User: A glutamine on one helix of my target, an HTH DeoR-type domain-containing protein, meets both the loops and the framework of my starting nanobody.

The target sequence is: MLAQERHRLILLELESKRQVTVVELKSLLQVSLDTVRRDLERLEREDKLQRVHGGAITKSEEISTNQAFFKRKLTQNEKKQELAKYAVELVQEYQAVSLNAGTTNIEVAKHLAARFDKLTVITNSLRIADILTSKPGFTVIIPGGYLNHEEFSLYGRSIEEEIMSFNSDLTFISINAISLEKGLTDFRQGEAGVINAMLKSAKQKIVVADSSKFETVSYLNICGLNQIDAVITDSYMDEELQVLYEQQNISIINASRM

The starting nanobody, numbered sequentially rather than by an antibody scheme, is: QVQLAESGGGLVQAGGSLRLSCAASGRTDGLYLNGWFRQAPGKERDFVAGINRDSGRAYYADSVKGRFTITRDNYKNTLYLQMDSLKPEDTAVYYCKGVLTPPRTVIREPVWGQGTLVTVSS

Predicted complex (target, then binder):
């Protein structure tokens, strides 16, 4: 396949999906990962896409409102895969689990789908709901509300009330930032209410956050660290920071806890 | 029914040394002794020293770095705090802390000792 044809197929796939990974393109194009990476480098130089870690995202103006979401989905993806493996080890068949919207929880949902036959899943994420359509044995509850177009998520008072009507065994909370001083913070309008409803209605209150999220602050306050039981993260979390979080009675779960 | 008992406190002159010990008794399954705290009169309880559960590396409050050493004896399930070059500002009740994690849950239960008084005179 000529490079010109490969580039055309890459741009068509990106236009359809808004983002692509190098592994997906390797499968589509039937070439080496090195060839895919060189193709993406060339297309980025020609200003036809934006490279991110592990893939590329579109530069189209009409999808620019979603560009931050797709960039986050690819950013730190290996770390998200690592922590998703730890998350599914906490879950058992037939349990009820809530997952708020977030790119980290997309990876958790994929791992839950691969690991279990029967779960109840409550989510405000259209992306997570779509992934779980492949699991007819799962009961998937998608409370209705207002759409956040940029995040592919639902929000509003009605969603919060419906979430509060359930009792879940676990919740996995995807957030933008976590710090000792400010607790959980985020930038997504409407997500604070969903997160707080999921935390209040779960027996085990678990945050899923890669190590890059620690000691960062976004402008929306969500809740203090006293509202959570554990954080699942990757093996790159700073060791002193882990001690400080544990002194606030928060369990830190990473590879060394396996 | 887990209990933590601190020992080794007392009165000491500035510049002196003390060694605190913390022993766990009762049902210790799932217990991890993770740190020392202190509470001076009229103040809140402050972190002094802790041990990372996984690496075993010790971390200290800035006020005690270089003077205090935390160690854990895994064989005896005992936590120690060696306090050297003591200052009057170190006068406080010292508490041992552990965390009890029941099976198949991430919910953690903090466990505190009764405390041991350390008084450093000038």
């Amino acid at each position: 396949m000529l490079a010109q044809e490969r580039h055309r197929l890459i741009l068509l796939e990106l236009e359809s999906k808004r983002q692509v990974t190098v592994v997906e393109l390797k499968s589509l194009l039937q070439v080496s990962l090195d060839t895919v990476r060189r193709d993406l480098e060339r297309l980025e130089r020609e200003d036809k896409l934006q490279r991110v870690h592990g893939g590329a995202i579109t530069k189209s103006e009409e999808i620019s409102t979603n560009q931050a979401f797709f960039k986050r989905k690819l950013t730190q993806n290996e770390k998200k895969q690592e922590l998703a493996k730890y998350a599914v080890e906490l879950v058992q068949e037939y349990q009820a689990v809530s997952l708020n919207a977030g790119t980290t929880n997309i990876e958790v949902a994929k791992h839950l789908a691969a690991r279990f036959d029967k779960l109840t899943v409550i989510t405000n994420s259209l992306r997570i709901a779509d992934i779980l359509t492949s699991k007819p044995g799962f009961t998937v509850i998608i409370p209705g509300g207002y759409l956040n177009h940029e995040e592919f998520s639902l929000y509003g008072r009605s969603i919060e009330e419906e979430i509060m009507s359930f009792n879940s065994d676990l919740t996995f909370i995807s957030i933008n930032a976590i710090s000792l001083e400010k607790g959980l913070t985020d930038f997504r309008q409407g997500e604070a209410g969903v997160i707080n409803a999921m935390l209040k209605s779960a027996k085990q209150k678990i945050v899923v956050a890669d190590s890059s999220k620690f000691e960062t602050v976004s402008y929306l306050n969500i809740c203090g660290l006293n509202q959570i039981d554990a954080v699942i993260t990757d093996s790159y979390m700073d060791e002193e920071l882990q001690v400080l979080y544990e002194q606030q009675n928060i369990s830190i779960i990473n590879a060394s806890r396996m | 029914q887990v209990q933590l008992a601190e020992s080794g406190g007392g009165l000491v002159q500035a510049g002196g040394s003390l060694r605190l010990s913390c022993a766990a008794s009762g049902r210790t399954d799932g217990l991890y002794l993770n740190g020392w705290f202190r509470q001076a009169p009229g103040k809140e309880r402050d972190f002094v020293a802790g041990i990372n559960r996984d690496s075993g590396r010790a971390y200290y409050a800035d006020s005690v770095k270089g003077r205090f050493t935390i160690t854990r004896d895994n064989y005896k399930n005992t936590l120690y705090l060696q306090m050297d070059s003591l200052k009057p500002e170190d006068t406080a009740v010292y508490y041992c802390k552990g965390v009890l994690t029941p099976p198949r849950t991430v919910i953690r239960e903090p466990v505190w000792g009764q405390g041991t008084l350390v008084t450093v005179s000038s």

What surrounds that glutamine?

Model: The target's Gln247 lies against the binder's Phe37 and Phe47 and hydrogen-bonds to Lys97 and the backbone of Asn34. The binder's CDR2 loop covers the same helix around Glu239 and Val243, while CDR3 reaches strands bearing Gln204, Ile206 and Ser251. All structures and binding effects here are computed, not measured.

User: What happens with Arg53→Leu and Arg57→Tyr in the binder's CDR2?

Model: This candidate is predicted to improve binding and becomes the baseline. Arg53 sits near the target's Arg257, so a neutral leucine plausibly relieves repulsion. Tyr57 trades a salt bridge with the target's Glu239 for ring contact with Glu239 and Glu240. The binder's Tyr59 also leaves Glu239 and gains Leu244. Neither substitution can be credited alone.

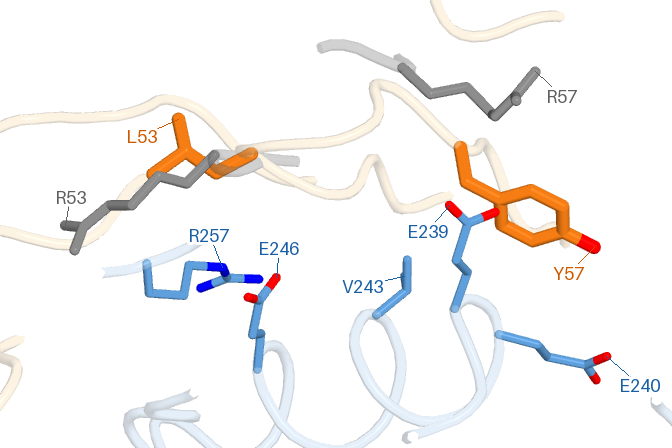
Arg53→Leu and Arg57→Tyr near the target's Glu239, Glu240 and Arg257, with old side chains gray, new ones orange and target residues blue. Dashes in these pictures mark polar contacts in a single prediction; a bond that most other predictions lack is treated as absent in the text.

User: And Gly50→Asn with Tyr57→Gln, also in CDR2?

Model: A far weaker binder is expected, so the baseline stands. The candidate has no reliable placement, which leaves its contacts unknown. Gly50 skims the target's Val243 and Gln247, where a side chain may not fit, and glutamine removes the ring lying on Glu239 and Glu240.

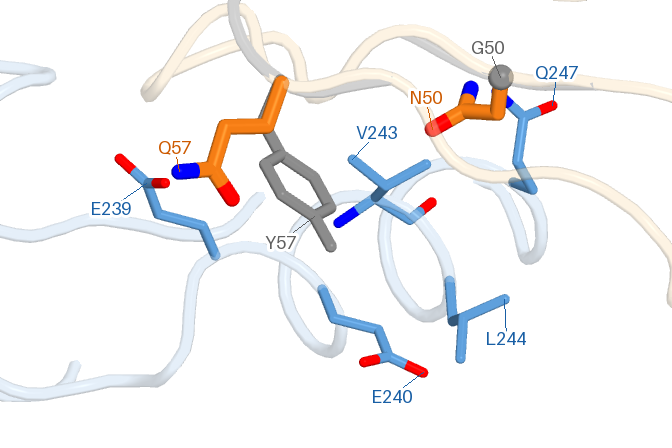
Gly50→Asn and Tyr57→Gln overlaid on the earlier pose, near the target's Glu239, Glu240, Val243 and Gln247.

User: What about Ile51→Tyr, Ser55→Asn and Tyr59→Arg in that loop?

Model: Together they are predicted to impair binding severely and are dropped. The binding mode is again uncertain. Ile51 and Ser55 only graze the helix, but Tyr59 rests on the target's Glu240, Val243 and Leu244. Arginine may suit that partly hydrophobic surface poorly, though any of the three could be responsible.

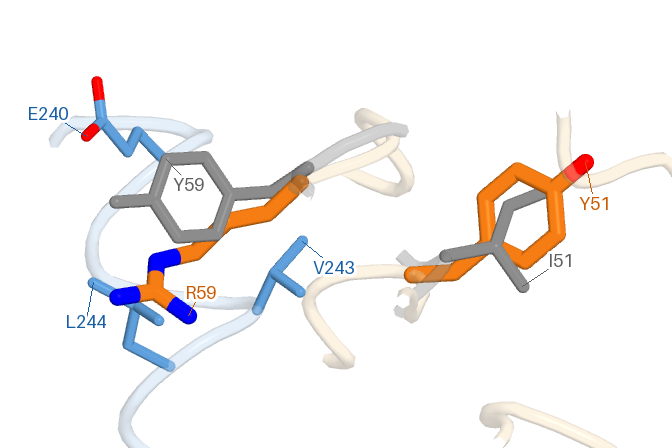
Tyr59→Arg and Ile51→Tyr overlaid on the earlier pose, beside the target's Glu240, Val243 and Leu244.

User: How do Gly35→Asn in CDR1 and Arg108→Val in CDR3 fare?

Model: This candidate is expected to be a much weaker binder, and the baseline stays. No trustworthy arrangement emerges. Gly35 lies at the edge of the target's Gln247, where asparagine might crowd the interface. Valine removes a positive charge near the target's Arg257, but may be too short to replace arginine's contact with Ser251.

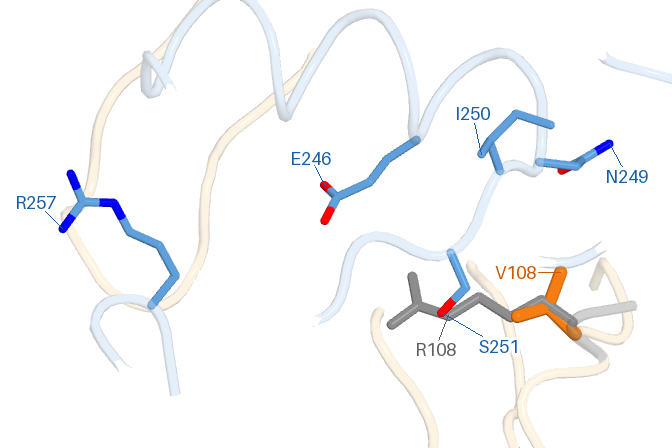
Arg108→Val near the target's Asn249, Ile250, Ser251 and Arg257.

User: What does Tyr59→Trp do alone?

Model: It is predicted to impair binding greatly and is not kept. Tryptophan touches the same target residues as tyrosine, Glu240, Val243 and Leu244, so the contacts do not explain the loss. The position may need tyrosine's particular size and shape.

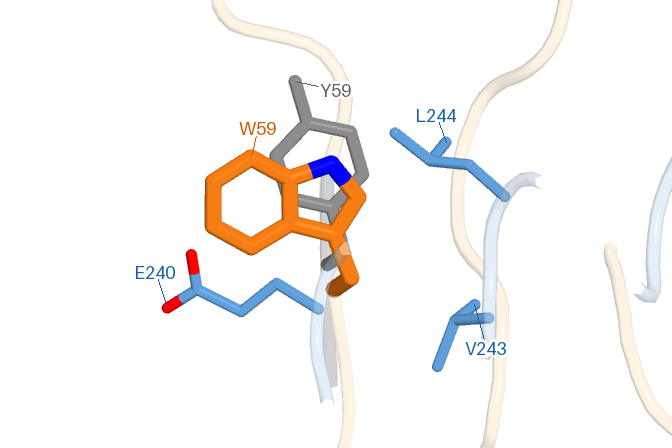
Tyr59→Trp beside the target's Glu240, Val243 and Leu244.

User: And Gly35→Ser in CDR1 with Asn52→Asp in CDR2?

Model: A far weaker binder is expected, leaving the baseline unchanged. Its position on the target is unresolved. Asn52 hydrogen-bonds to the target's Gln242, and aspartate would bring negative charge toward a glutamate-rich helix. Serine may also crowd Gln247, although Gly35 has only been changed alongside other residues.

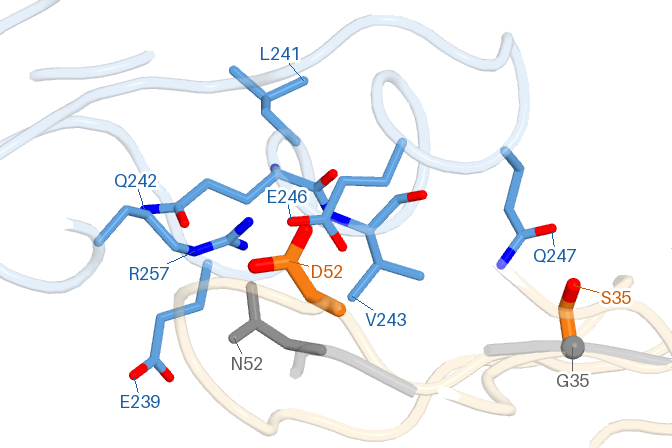
Asn52→Asp and Gly35→Ser overlaid on the earlier pose, near the target's Glu239, Gln242, Glu246 and Gln247.

User: What about Asn52→Ser by itself?

Model: This substitution is predicted to improve binding and joins the baseline. The hydrogen bond moves from the target's Gln242 to Glu246, whose carboxylate suits a hydroxyl donor. The binder's Val106 gains a backbone hydrogen bond to Ser251, while Asp54 loses contact with Arg257. A small, neutral residue may let the loops settle better.

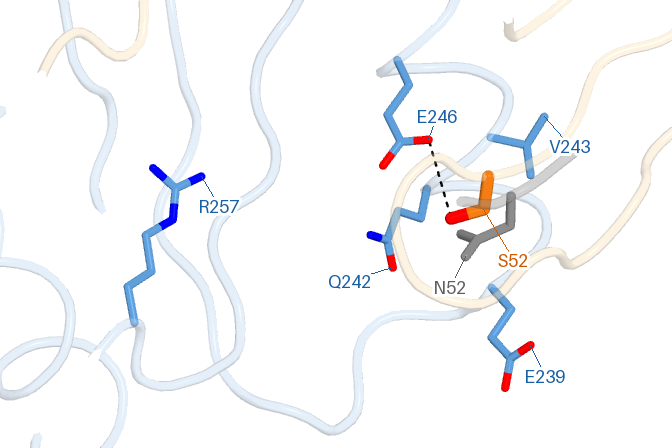
Asn52→Ser near the target's Gln242, Val243 and Glu246.

User: How does a candidate with Asn34→Gln, Ser52→His and Ile107→Lys, one in each CDR, compare?

Model: It is expected to be a much weaker binder and is set aside. His52 still bonds to the target's Glu246, and Lys107 keeps contact with Asp229 while bonding to the Lys203 backbone. However, the nanobody shifts: position 34 loses its backbone bond to Gln247, Phe47 leaves Gln247, and Tyr57 and Tyr59 lose contacts with Glu240. Longer side chains may displace the binder.

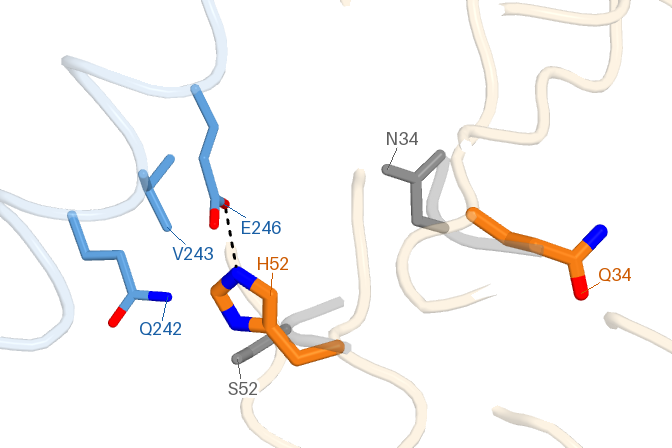
Ser52→His and Asn34→Gln, with the old binder overlaid on the new pose, near the target's Gln242, Val243 and Glu246.

User: And Leu53→Val in CDR2 with Val99→Tyr in CDR3?

Model: The pair is predicted to impair binding, so the baseline holds. Leu53 makes a backbone hydrogen bond to the target's Glu246, which Val53 only brushes. Branching close to the backbone may disturb that bond. Tyr99 finds no lasting partner, whereas Val99 grazes the target's Asn249.

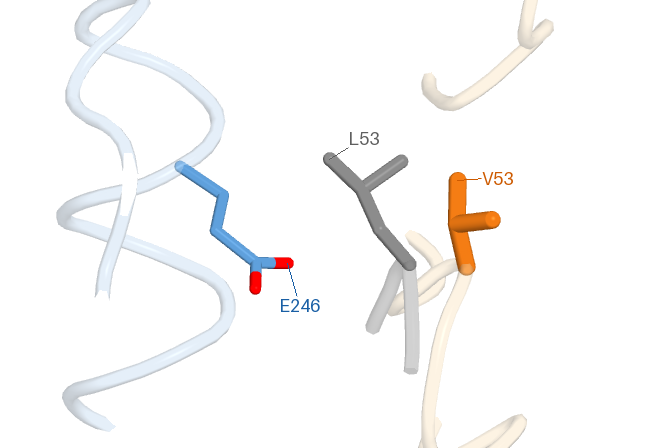
Leu53→Val beside the target's Glu246.

User: What follows from Ser55→His in CDR2, with Ile107→His and Arg108→Asn in CDR3?

Model: A weaker binder is expected, and none is retained. His107 hydrogen-bonds to the target's Asp229, and Asn108 to Ser251 and the Asn249 backbone, while His55 makes no persistent contact. The binder's Tyr57 leaves Glu240 and bonds to Glu239. New polar bonds may not repay the cost of shedding water and giving up nonpolar contact.

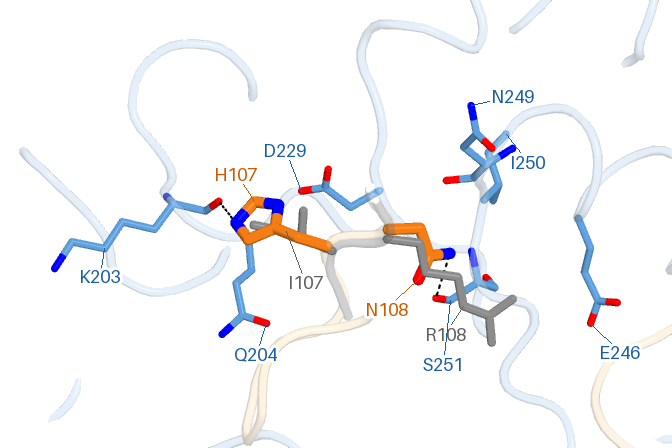
Arg108→Asn and Ile107→His near the target's Asp229, Asn249 and Ser251.

User: What about Thr101→Ser and Arg104→Gly in CDR3?

Model: These are predicted to improve binding, and both enter the baseline. Neither residue at 101 holds onto the target. Arg104 brushes the target's Gln92 and Gln204, and glycine only Gln204. The binder's Thr105 now rests against Gln204, perhaps because the loop bends more freely, but the contacts explain little.

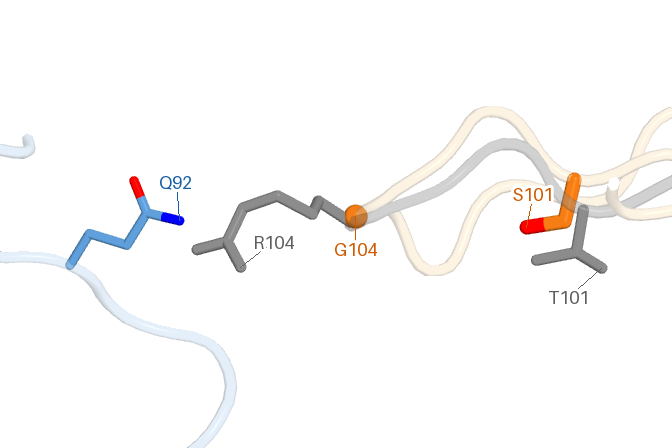
Arg104→Gly and Thr101→Ser, with the target's Gln92.

User: And Asn34→Thr in CDR1 with Val99→Thr in CDR3?

Model: This candidate is expected to be a weaker binder and is not adopted. Thr34 keeps the backbone bond to the target's Gln247, and Thr99 skims Asn249 as valine does. The binder's Ser52 loses its bond to Glu246, but the cause of the decline is unclear.

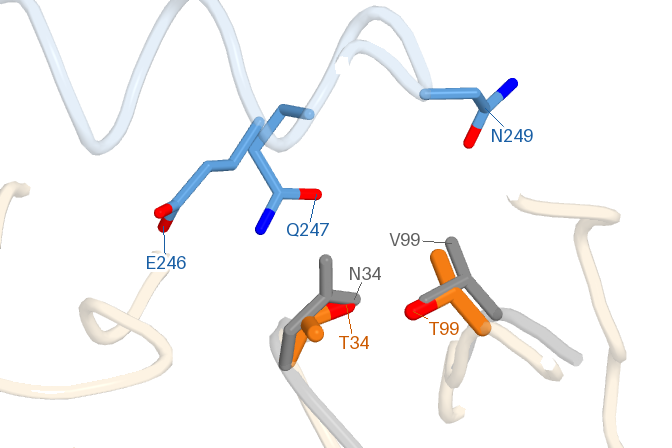
Asn34→Thr and Val99→Thr near the target's Glu246, Gln247 and Asn249.

User: How about Tyr32→Lys in CDR1, with Val99→Ala and Arg108→Leu in CDR3?

Model: The combination is predicted to improve binding and becomes the baseline. Leu108 gives up a hydrogen bond to the target's Ser251 but lies across Asn249, Ile250 and Ser251, with no charge to repel Arg257. It may fill this surface better than valine or asparagine, though none is tested alone. Lys32 and Ala99 make no stable contact. The binder's Phe37 regains Gln247 and Val106 adds Ile253. Ser52 loses its Glu246 bond here too, so that bond appears dispensable.

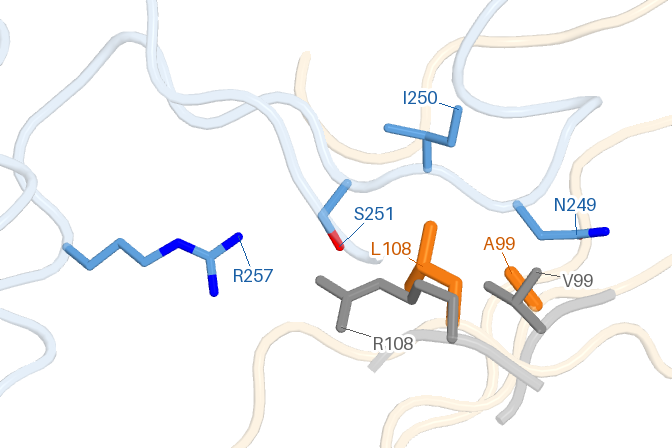
Arg108→Leu and Val99→Ala near the target's Asn249, Ile250, Ser251 and Arg257.

User: And Asn34→Lys in CDR1 with Tyr57→His in CDR2?

Model: A far weaker binder is expected, so the baseline remains. Lys34 loses the backbone bond to the target's Gln247. His57 bonds to Glu239 but lacks tyrosine's ring contact with both glutamates and its bond to Glu240. The binder's Leu53 also loses its bond to Glu246, suggesting a loosened grip along the helix.

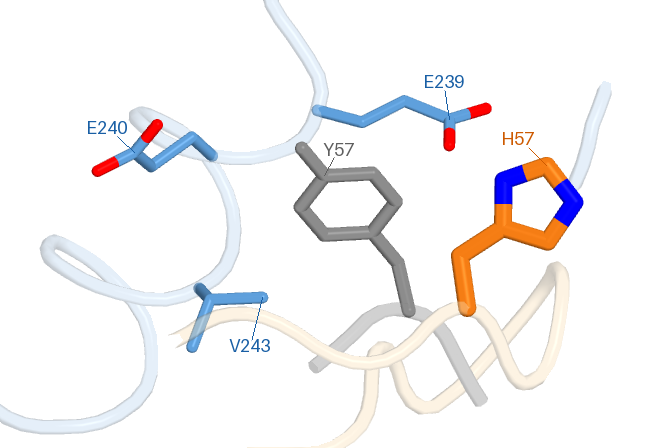
Tyr57→His near the target's Glu239, Glu240 and Val243.

User: Which design is best overall?

Model: The one carrying Tyr32→Lys, Asn52→Ser, Arg53→Leu, Arg57→Tyr, Val99→Ala, Thr101→Ser, Arg104→Gly and Arg108→Leu. It is expected to be a far stronger binder than the start, with a confidently modelled interface.

Its sequence is: QVQLAESGGGLVQAGGSLRLSCAASGRTDGLKLNGWFRQAPGKERDFVAGISLDSGYAYYADSVKGRFTITRDNYKNTLYLQMDSLKPEDTAVYYCKGALSPPGTVILEPVWGQGTLVTVSS

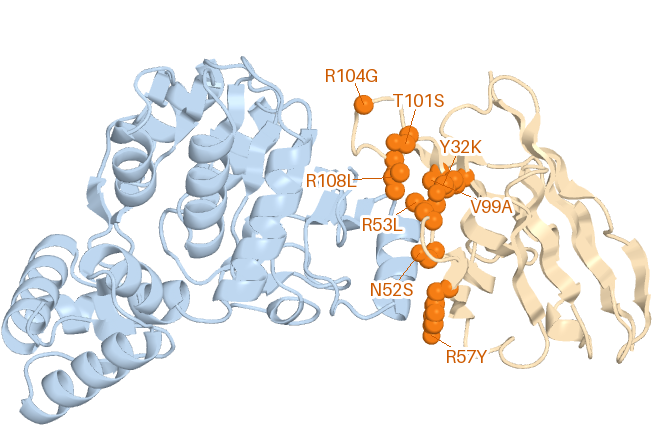
The final complex, with the target pale blue, the binder pale orange and side chains that differ from the start as orange spheres.

User: What does this target want from a binder?

Model: Along the helix, the predictions favor binder tyrosines at 57 and 59 over the target's Glu239, Glu240, Val243 and Leu244, a small neutral serine at 52, and leucine at 53 against Glu246. The target's Gln247 is held by the binder's Phe37, Phe47 and Asn34 backbone, with Lys97 bonding to nearby Asn249.

On the strands, they favor a nonpolar CDR3 stretch. The binder's Val106, never varied, contacts Leu90, Ile206, Ala230 and Ile253 and makes backbone bonds to Gln204 and Ser251. Ile107 meets Asp229, Leu108 covers Asn249 through Ser251, and small residues at 99, 101 and 104 accompany predicted gains.

The predictions argue most directly against tryptophan at 59. Combined substitutions also caution against replacing Asn34, Tyr57 or the glycines at 35 and 50, putting aspartate at 52, leaving positive charge near the target's Arg257, and trading nonpolar contact for extra hydrogen bonds.